The target is a DNA binding HTH domain-containing protein from Myxococcota, and the sequence shown may be one domain of it.

Target sequence: MAVVLDDLNLHKAERLLCERALAEAGTIVEAAKLLGITRHALKRRIVKHGIEWPPRRDRGASDGDTPRESAPHLRPVVSGARA

Starting binder sequence: SSDLVEAALDELEARFERRMRALASVEPRVGRRVLYELYYELVERYGLSPAEAAEVRRIGEESAREWLAEQAAQ

All structures and changes in binding described here come from computation, not from experiment.

Problem. In the starting binder, L9 in helix 1 rests against the target's R44. How does L9R fare?

Solution. The candidate underperforms the start by a wide margin in silico, and no reliable binding arrangement emerges. Arginine probably brings unwelcome positive charge to the target's R44, though the loss of leucine's shape may matter as much.

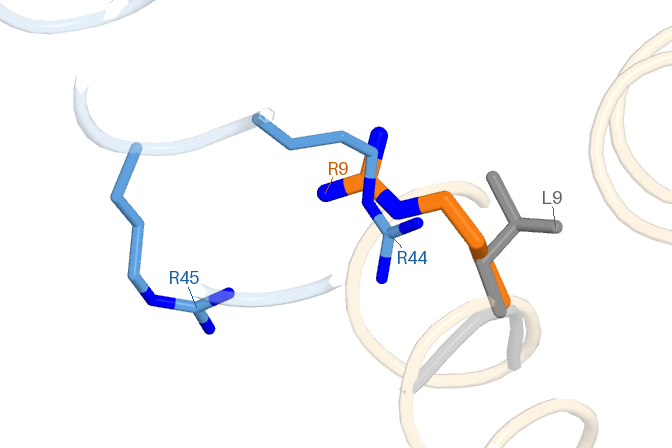
L9R, laid onto the earlier design's pose near target R44 and R45, with the old side chain gray, the new one orange and target residues blue. Throughout, dashed lines are the polar contacts of just the one model drawn; the discussion ignores those that don't recur across predictions.

Problem. The binder's W67, in helix 3, only grazes the target's H40. What does W67E do?

Solution. The mutation is computed to be favorable, and this candidate becomes the running best. E67 forms a hydrogen bond with target H40. The binder settles a little differently, giving up the hydrogen bond from its E66 to H40 and the salt bridge from its E70 to target R39. A carboxylate likely suits this polar, positively charged patch better than a bulky ring that makes little contact.

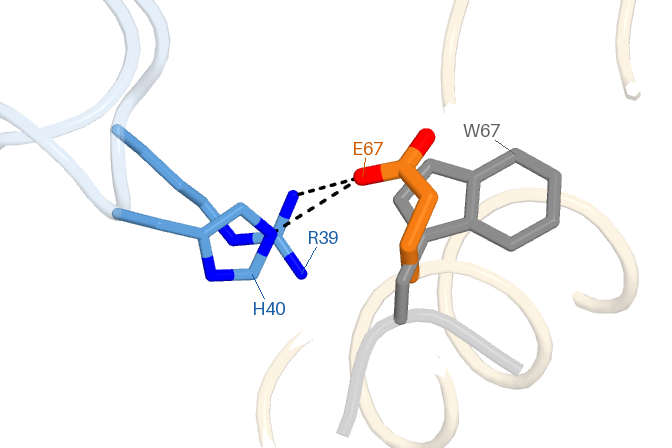
W67E beside target R39 and H40.

Problem. In the running best, which now carries W67E, the binder's L9 has no consistent contact with the target. Does L9M help or hurt?

Solution. It is computed to be strongly unfavorable. M9 just brushes target R44. Methionine is uncharged, so repulsion cannot be the whole story at this position, and leucine's particular shape may be what counts.

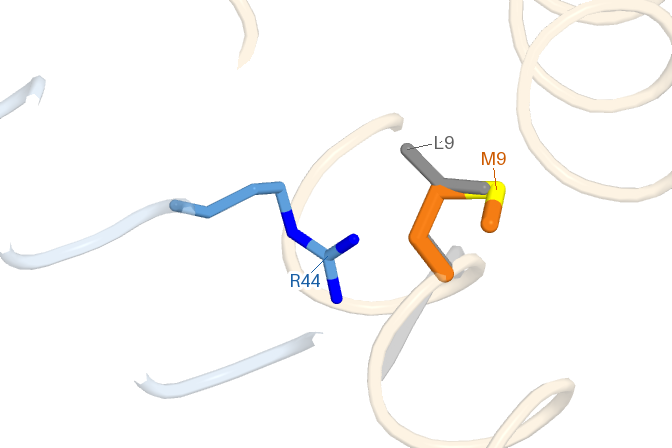
L9M near target R44.

Problem. E6, in the binder's helix 1, formed salt bridges with target R45 and K48 at the start but holds no stable contact in the running best. What happens with E6M?

Solution. The candidate underperforms in silico. M6 lies against target R45 and K48, and as the binder moves, its E70 regains the salt bridge to R39 while its E67 loses the hydrogen bond to H40. Nonpolar contact with these basic side chains seems a poor trade for an acid that can pair with them.

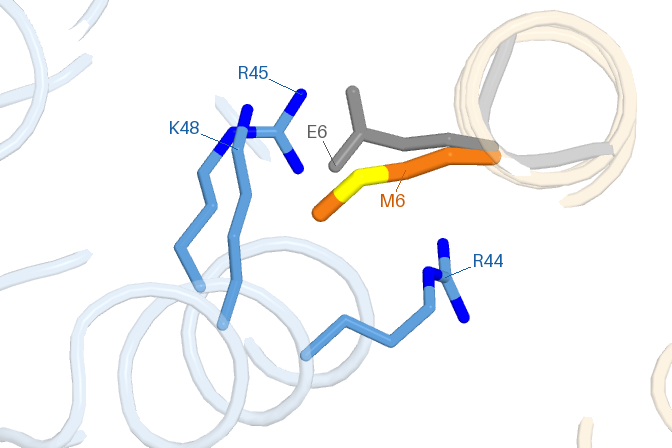
E6M with target R44, R45 and K48.

Problem. The binder's L9 has no lasting partner on the target in the running best. How does its isomer do, in L9I?

Solution. This mutation is computed to be highly unfavorable, and the binder cannot be placed with confidence. Isoleucine branches closer to the backbone and suits helices less well. Since arginine and methionine also fall short, the position probably depends on leucine's geometry, although the contacts do not show how.

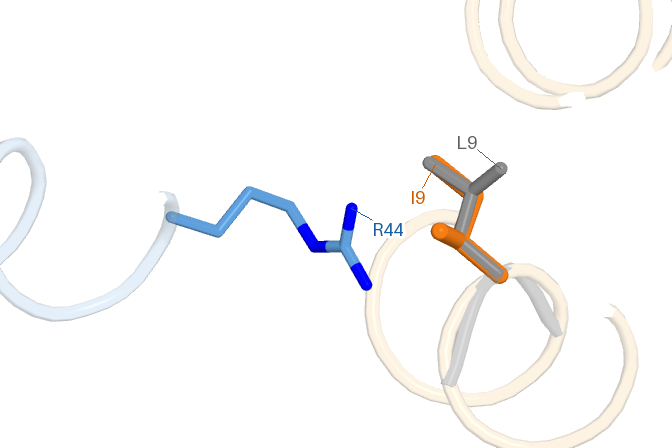
L9I, laid onto the earlier design's pose near target R44.

Problem. The binder's E13, in helix 1, originally touched target H40 and paired with R44, but keeps neither contact reliably in the running best. What is the effect of E13L?

Solution. The candidate heavily underperforms in silico and yields no trustworthy docking. Leucine can form neither a salt bridge nor a side-chain hydrogen bond with target R44, which suggests that the glutamate matters even when its contacts are unsteady.

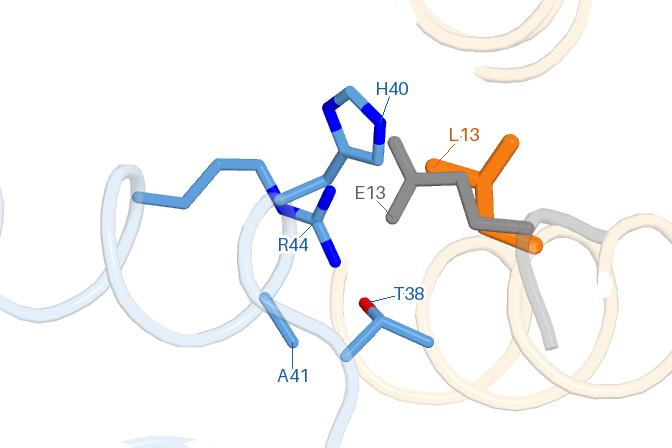
E13L near target T38, H40, A41 and R44.

Problem. With the binder's E6 making no regular contact in the running best, what follows from E6R?

Solution. The charge reversal is computed to be very unfavorable, leaving the binder's placement uncertain. Arginine here would plausibly be repelled by the target's R44, R45 and K48.

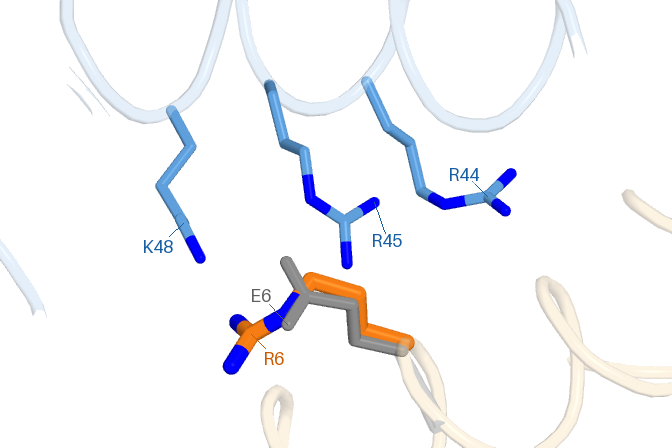
E6R, laid onto the earlier design's pose near target R44, R45 and K48.

Problem. E6L replaces the same loosely engaged binder glutamate with a branched hydrophobic residue. How does it compare with the running best?

Solution. It falls far behind, underperforming in silico with no dependable model of the complex. As with methionine, the missing negative charge is a likely cause. The contacts do not explain why leucine costs more.

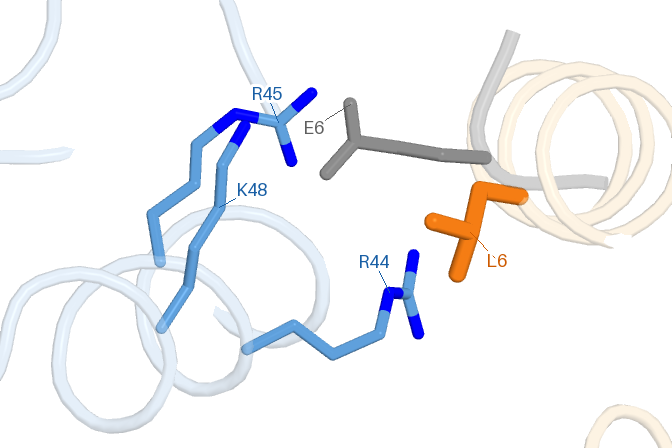
E6L near target R44, R45 and K48.

Problem. In the running best, the binder's E66 in helix 3 leans on target H40. What does E66I bring?

Solution. The computed effect is severely unfavorable. The binder adopts a different orientation altogether, with I66 making faint contact with target I28, I46, V47 and W53. Isoleucine may draw the binder toward these nonpolar residues without finding enough there to replace the original fit.

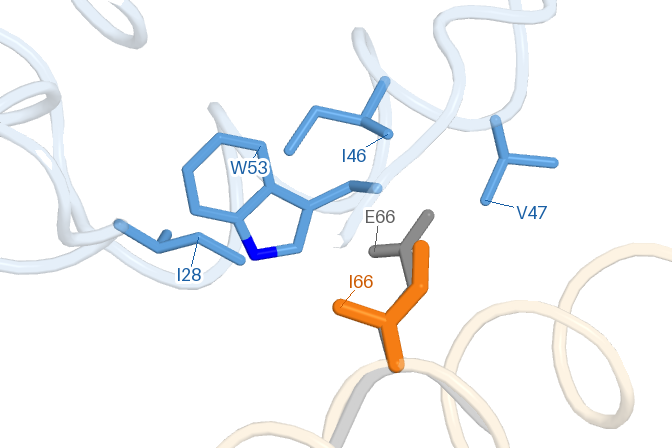
E66I, with the old binder laid onto the new pose, near target I28, I46, V47 and W53.

Problem. The binder's E13 lacks a firm target contact in the running best. How does E13K turn out?

Solution. By a large margin, the candidate underperforms in silico, and no convincing binding mode appears. Lysine would put positive charge near target R44. Taken with the leucine result, this points to a need for a side chain that can accept hydrogen bonds from that arginine.

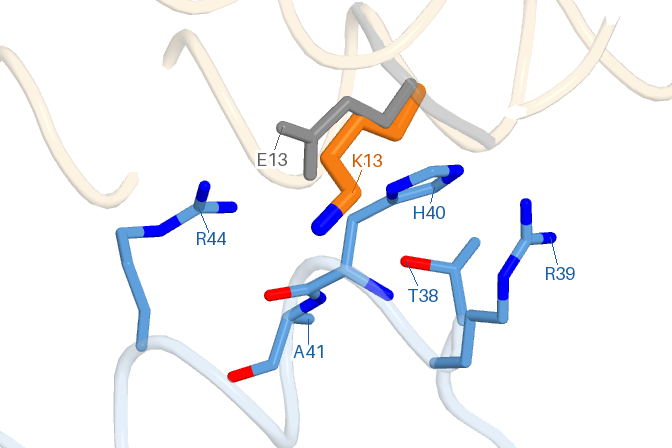
E13K, laid onto the earlier design's pose near target T38, R39, H40, A41 and R44.

Problem. E6D keeps the charge of the binder's E6, which has no settled contact in the running best, but shortens it by one carbon. What is the result?

Solution. The mutation is computed to be strongly unfavorable, even though D6 forms a salt bridge with target K48. Negative charge alone is evidently not enough. Glutamate may be needed for its reach, which let it engage both R45 and K48 at the start, or for its greater tendency to form a helix.

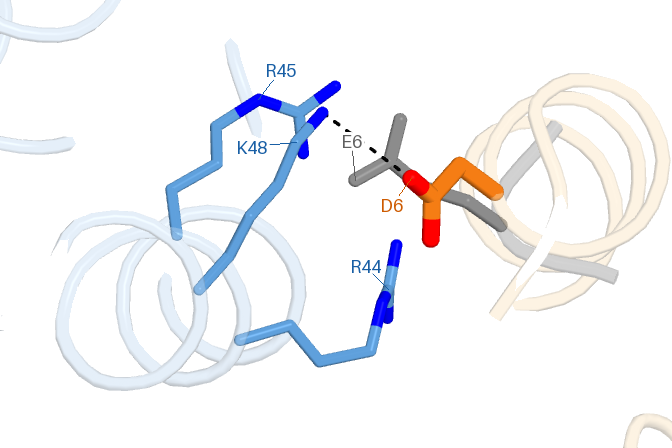
E6D with target R44, R45 and K48.

Problem. The binder's E67 forms a hydrogen bond with target H40 in the running best. How does the corresponding amide fare, in E67Q?

Solution. It underperforms badly in silico, and the binder finds no well-defined position. Glutamine has nearly the same shape and can still form hydrogen bonds, so the carboxylate itself is probably what suits the area around target R39 and H40.

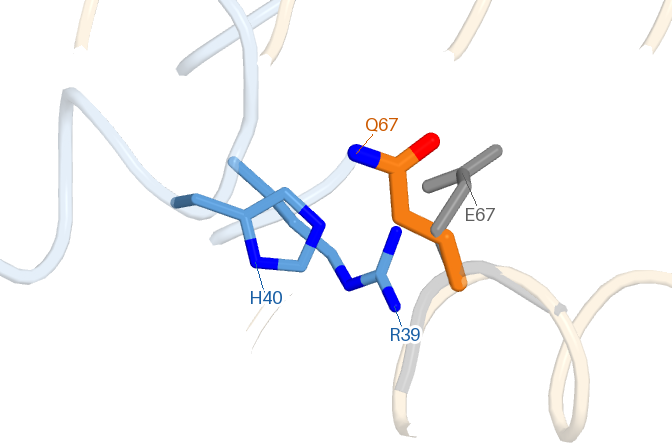
E67Q, laid onto the earlier design's pose near target R39 and H40.

Problem. What happens when E13N puts a short amide in place of the binder's E13, which has no persistent contact in the running best?

Solution. The change is computed to be unfavorable. In a somewhat altered arrangement, N13 sits against target T38 and H40 and forms a hydrogen bond with R44. That bond may explain why asparagine costs less than leucine or lysine, while its lack of charge may explain why it still trails glutamate.

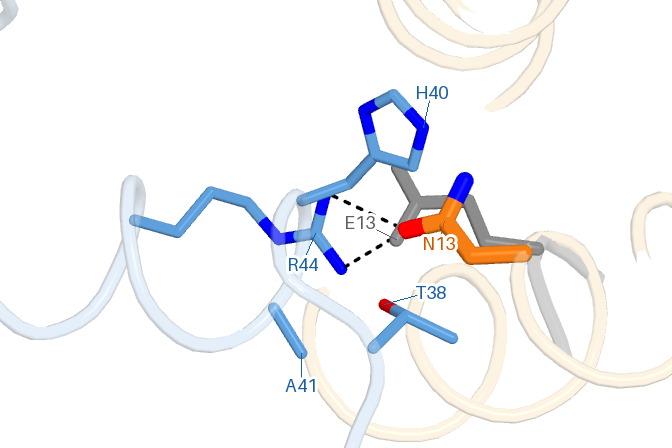
E13N with target T38, H40, A41 and R44.

Problem. The binder's S63, in helix 3, sits against target H40. Is S63T a gain or a loss?

Solution. This candidate underperforms the running best in silico. T63 still touches H40, but the binder is displaced: its E67 loses the hydrogen bond to H40, while its E70 pairs with target R39. The added methyl group may disturb a close fit around the histidine.

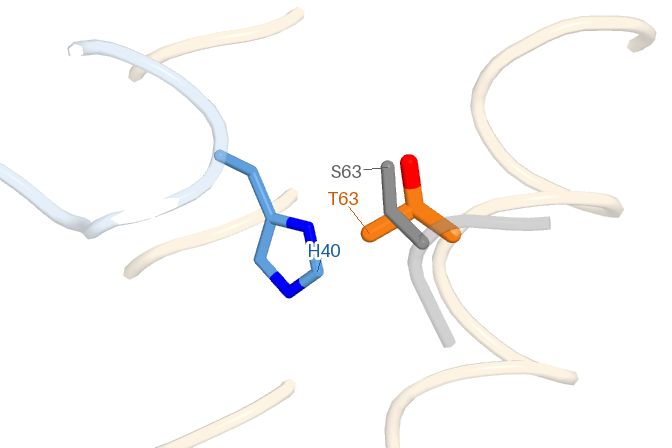
S63T beside target H40.

Problem. A14, in the binder's helix 1, makes no sustained contact with the target. What does A14D do?

Solution. The mutation is computed to be unfavorable. D14 touches target T38, the binder repositions, and its E70 gains a salt bridge to R39. The contacts do not account for the loss. One possibility is that aspartate weakens the helix while finding no charged partner of its own.

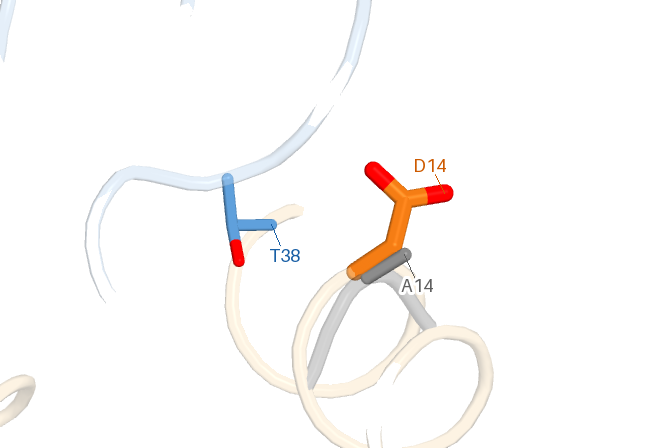
A14D beside target T38.

Problem. E67R puts a positive charge where the binder's E67 has its hydrogen bond to target H40. How does it perform?

Solution. The candidate underperforms in silico. R67 finds no stable partner, and the binder moves to recover two starting contacts, the hydrogen bond from its E66 to target H40 and the salt bridge from its E70 to R39. This fallback may be why arginine costs less than glutamine, although neither replaces what the carboxylate offers.

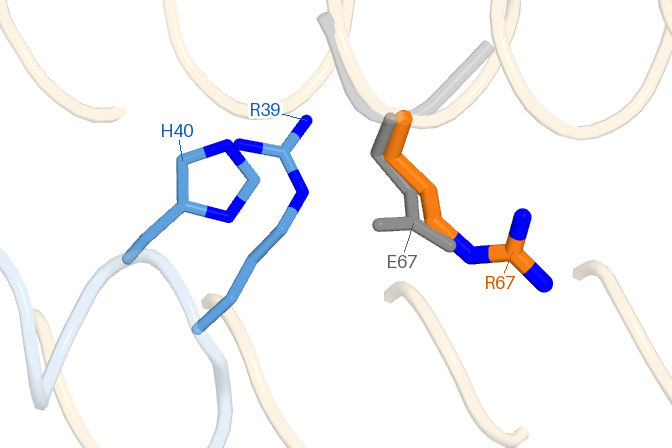
E67R near target R39 and H40.

Problem. The binder's E70, in helix 3, paired with target R39 at the start but has no steady contact in the running best. What comes of E70Y?

Solution. The mutation is computed to be favorable, making W67E/E70Y the running best. Y70 lies against target R39, and the binder adjusts its seating. An aromatic ring can offer arginine a broad surface and possibly a cation–π interaction. In this design the binder's E67 also forms a salt bridge with R39, so a second acid at position 70 may be dispensable.

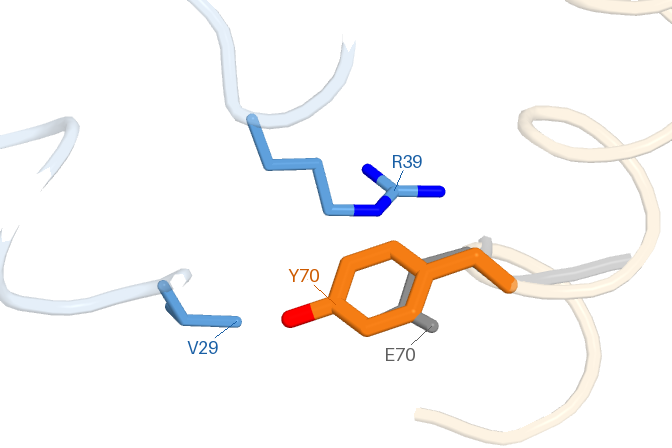
E70Y, with the old binder laid onto the new pose, near target V29 and R39.

Problem. In the new running best, the binder's E6 rests on target R45 and forms salt bridges with R45 and K48, while lying close to the like-charged target E14. How does E6F fare?

Solution. It underperforms drastically in silico. F6 lies against target R44 and K48 but cannot form salt bridges. Those pairings apparently outweigh any repulsion from target E14, in keeping with the preference for glutamate over every other residue tried here.

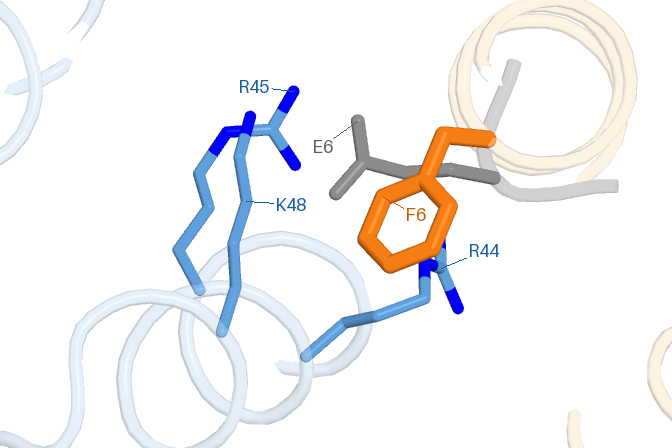
E6F with target R44, R45 and K48.

Problem. The binder's D10, in helix 1, forms salt bridges with target R44 and R45. What is the effect of D10N?

Solution. The mutation is computed to be strongly unfavorable. N10 instead forms a hydrogen bond with target R39, and the binder slides so that its E6 leaves the vicinity of target E14 and loses both its packing against R45 and its salt bridge to K48. Since asparagine is almost the same size as aspartate, the charge of D10 probably holds helix 1 in register.

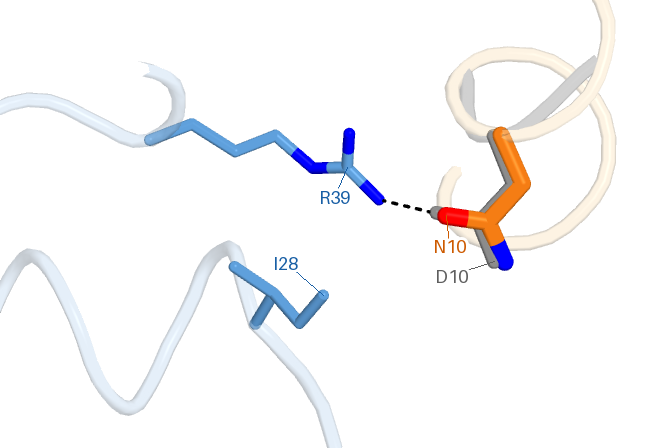
D10N, with the old binder laid onto the new pose, near target I28 and R39.

The best design overall is W67E/E70Y. It greatly outperforms the start in silico, and its interface is predicted with confidence.

Final binder sequence: SSDLVEAALDELEARFERRMRALASVEPRVGRRVLYELYYELVERYGLSPAEAAEVRRIGEESAREELAYQAAQ

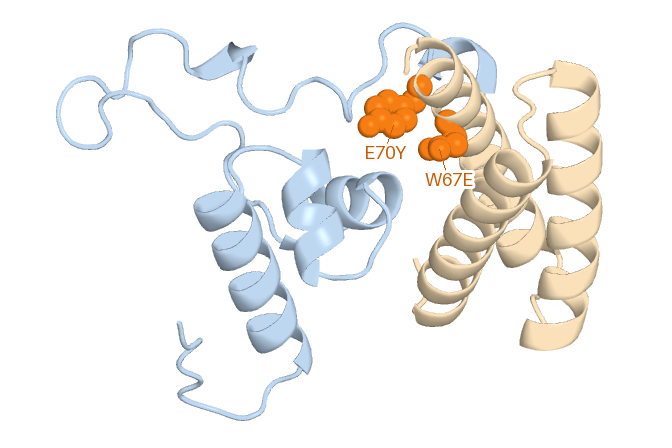
The whole final complex, with the target pale blue, the binder pale orange and the side chains that differ from the start as orange spheres.

For this target, the predictions favor a binder that meets a basic helical surface with precisely placed acids. On binder helix 1, they favor glutamate at position 6 for target R45 and K48, aspartate at 10 for R44 and R45, and glutamate at 13 for H40 and R44. Leucine at 9, resting against R44, is preferred to each alternative tried. On helix 3, they favor a small serine at 63 and glutamate at 66 against target H40, glutamate at 67 to engage both H40 and R39, and tyrosine at 70 against R39.

The predictions argue against positive charge at binder positions 6, 9, 13 and 67, and against hydrophobic replacements at 6, 13 and 66. An extra acid at 14 is also disfavored. Even near matches such as E6D, L9I, D10N, S63T and E67Q are computed to be unfavorable, so length, branching and charge all appear to matter, sometimes at positions that show no steady contact in a given model.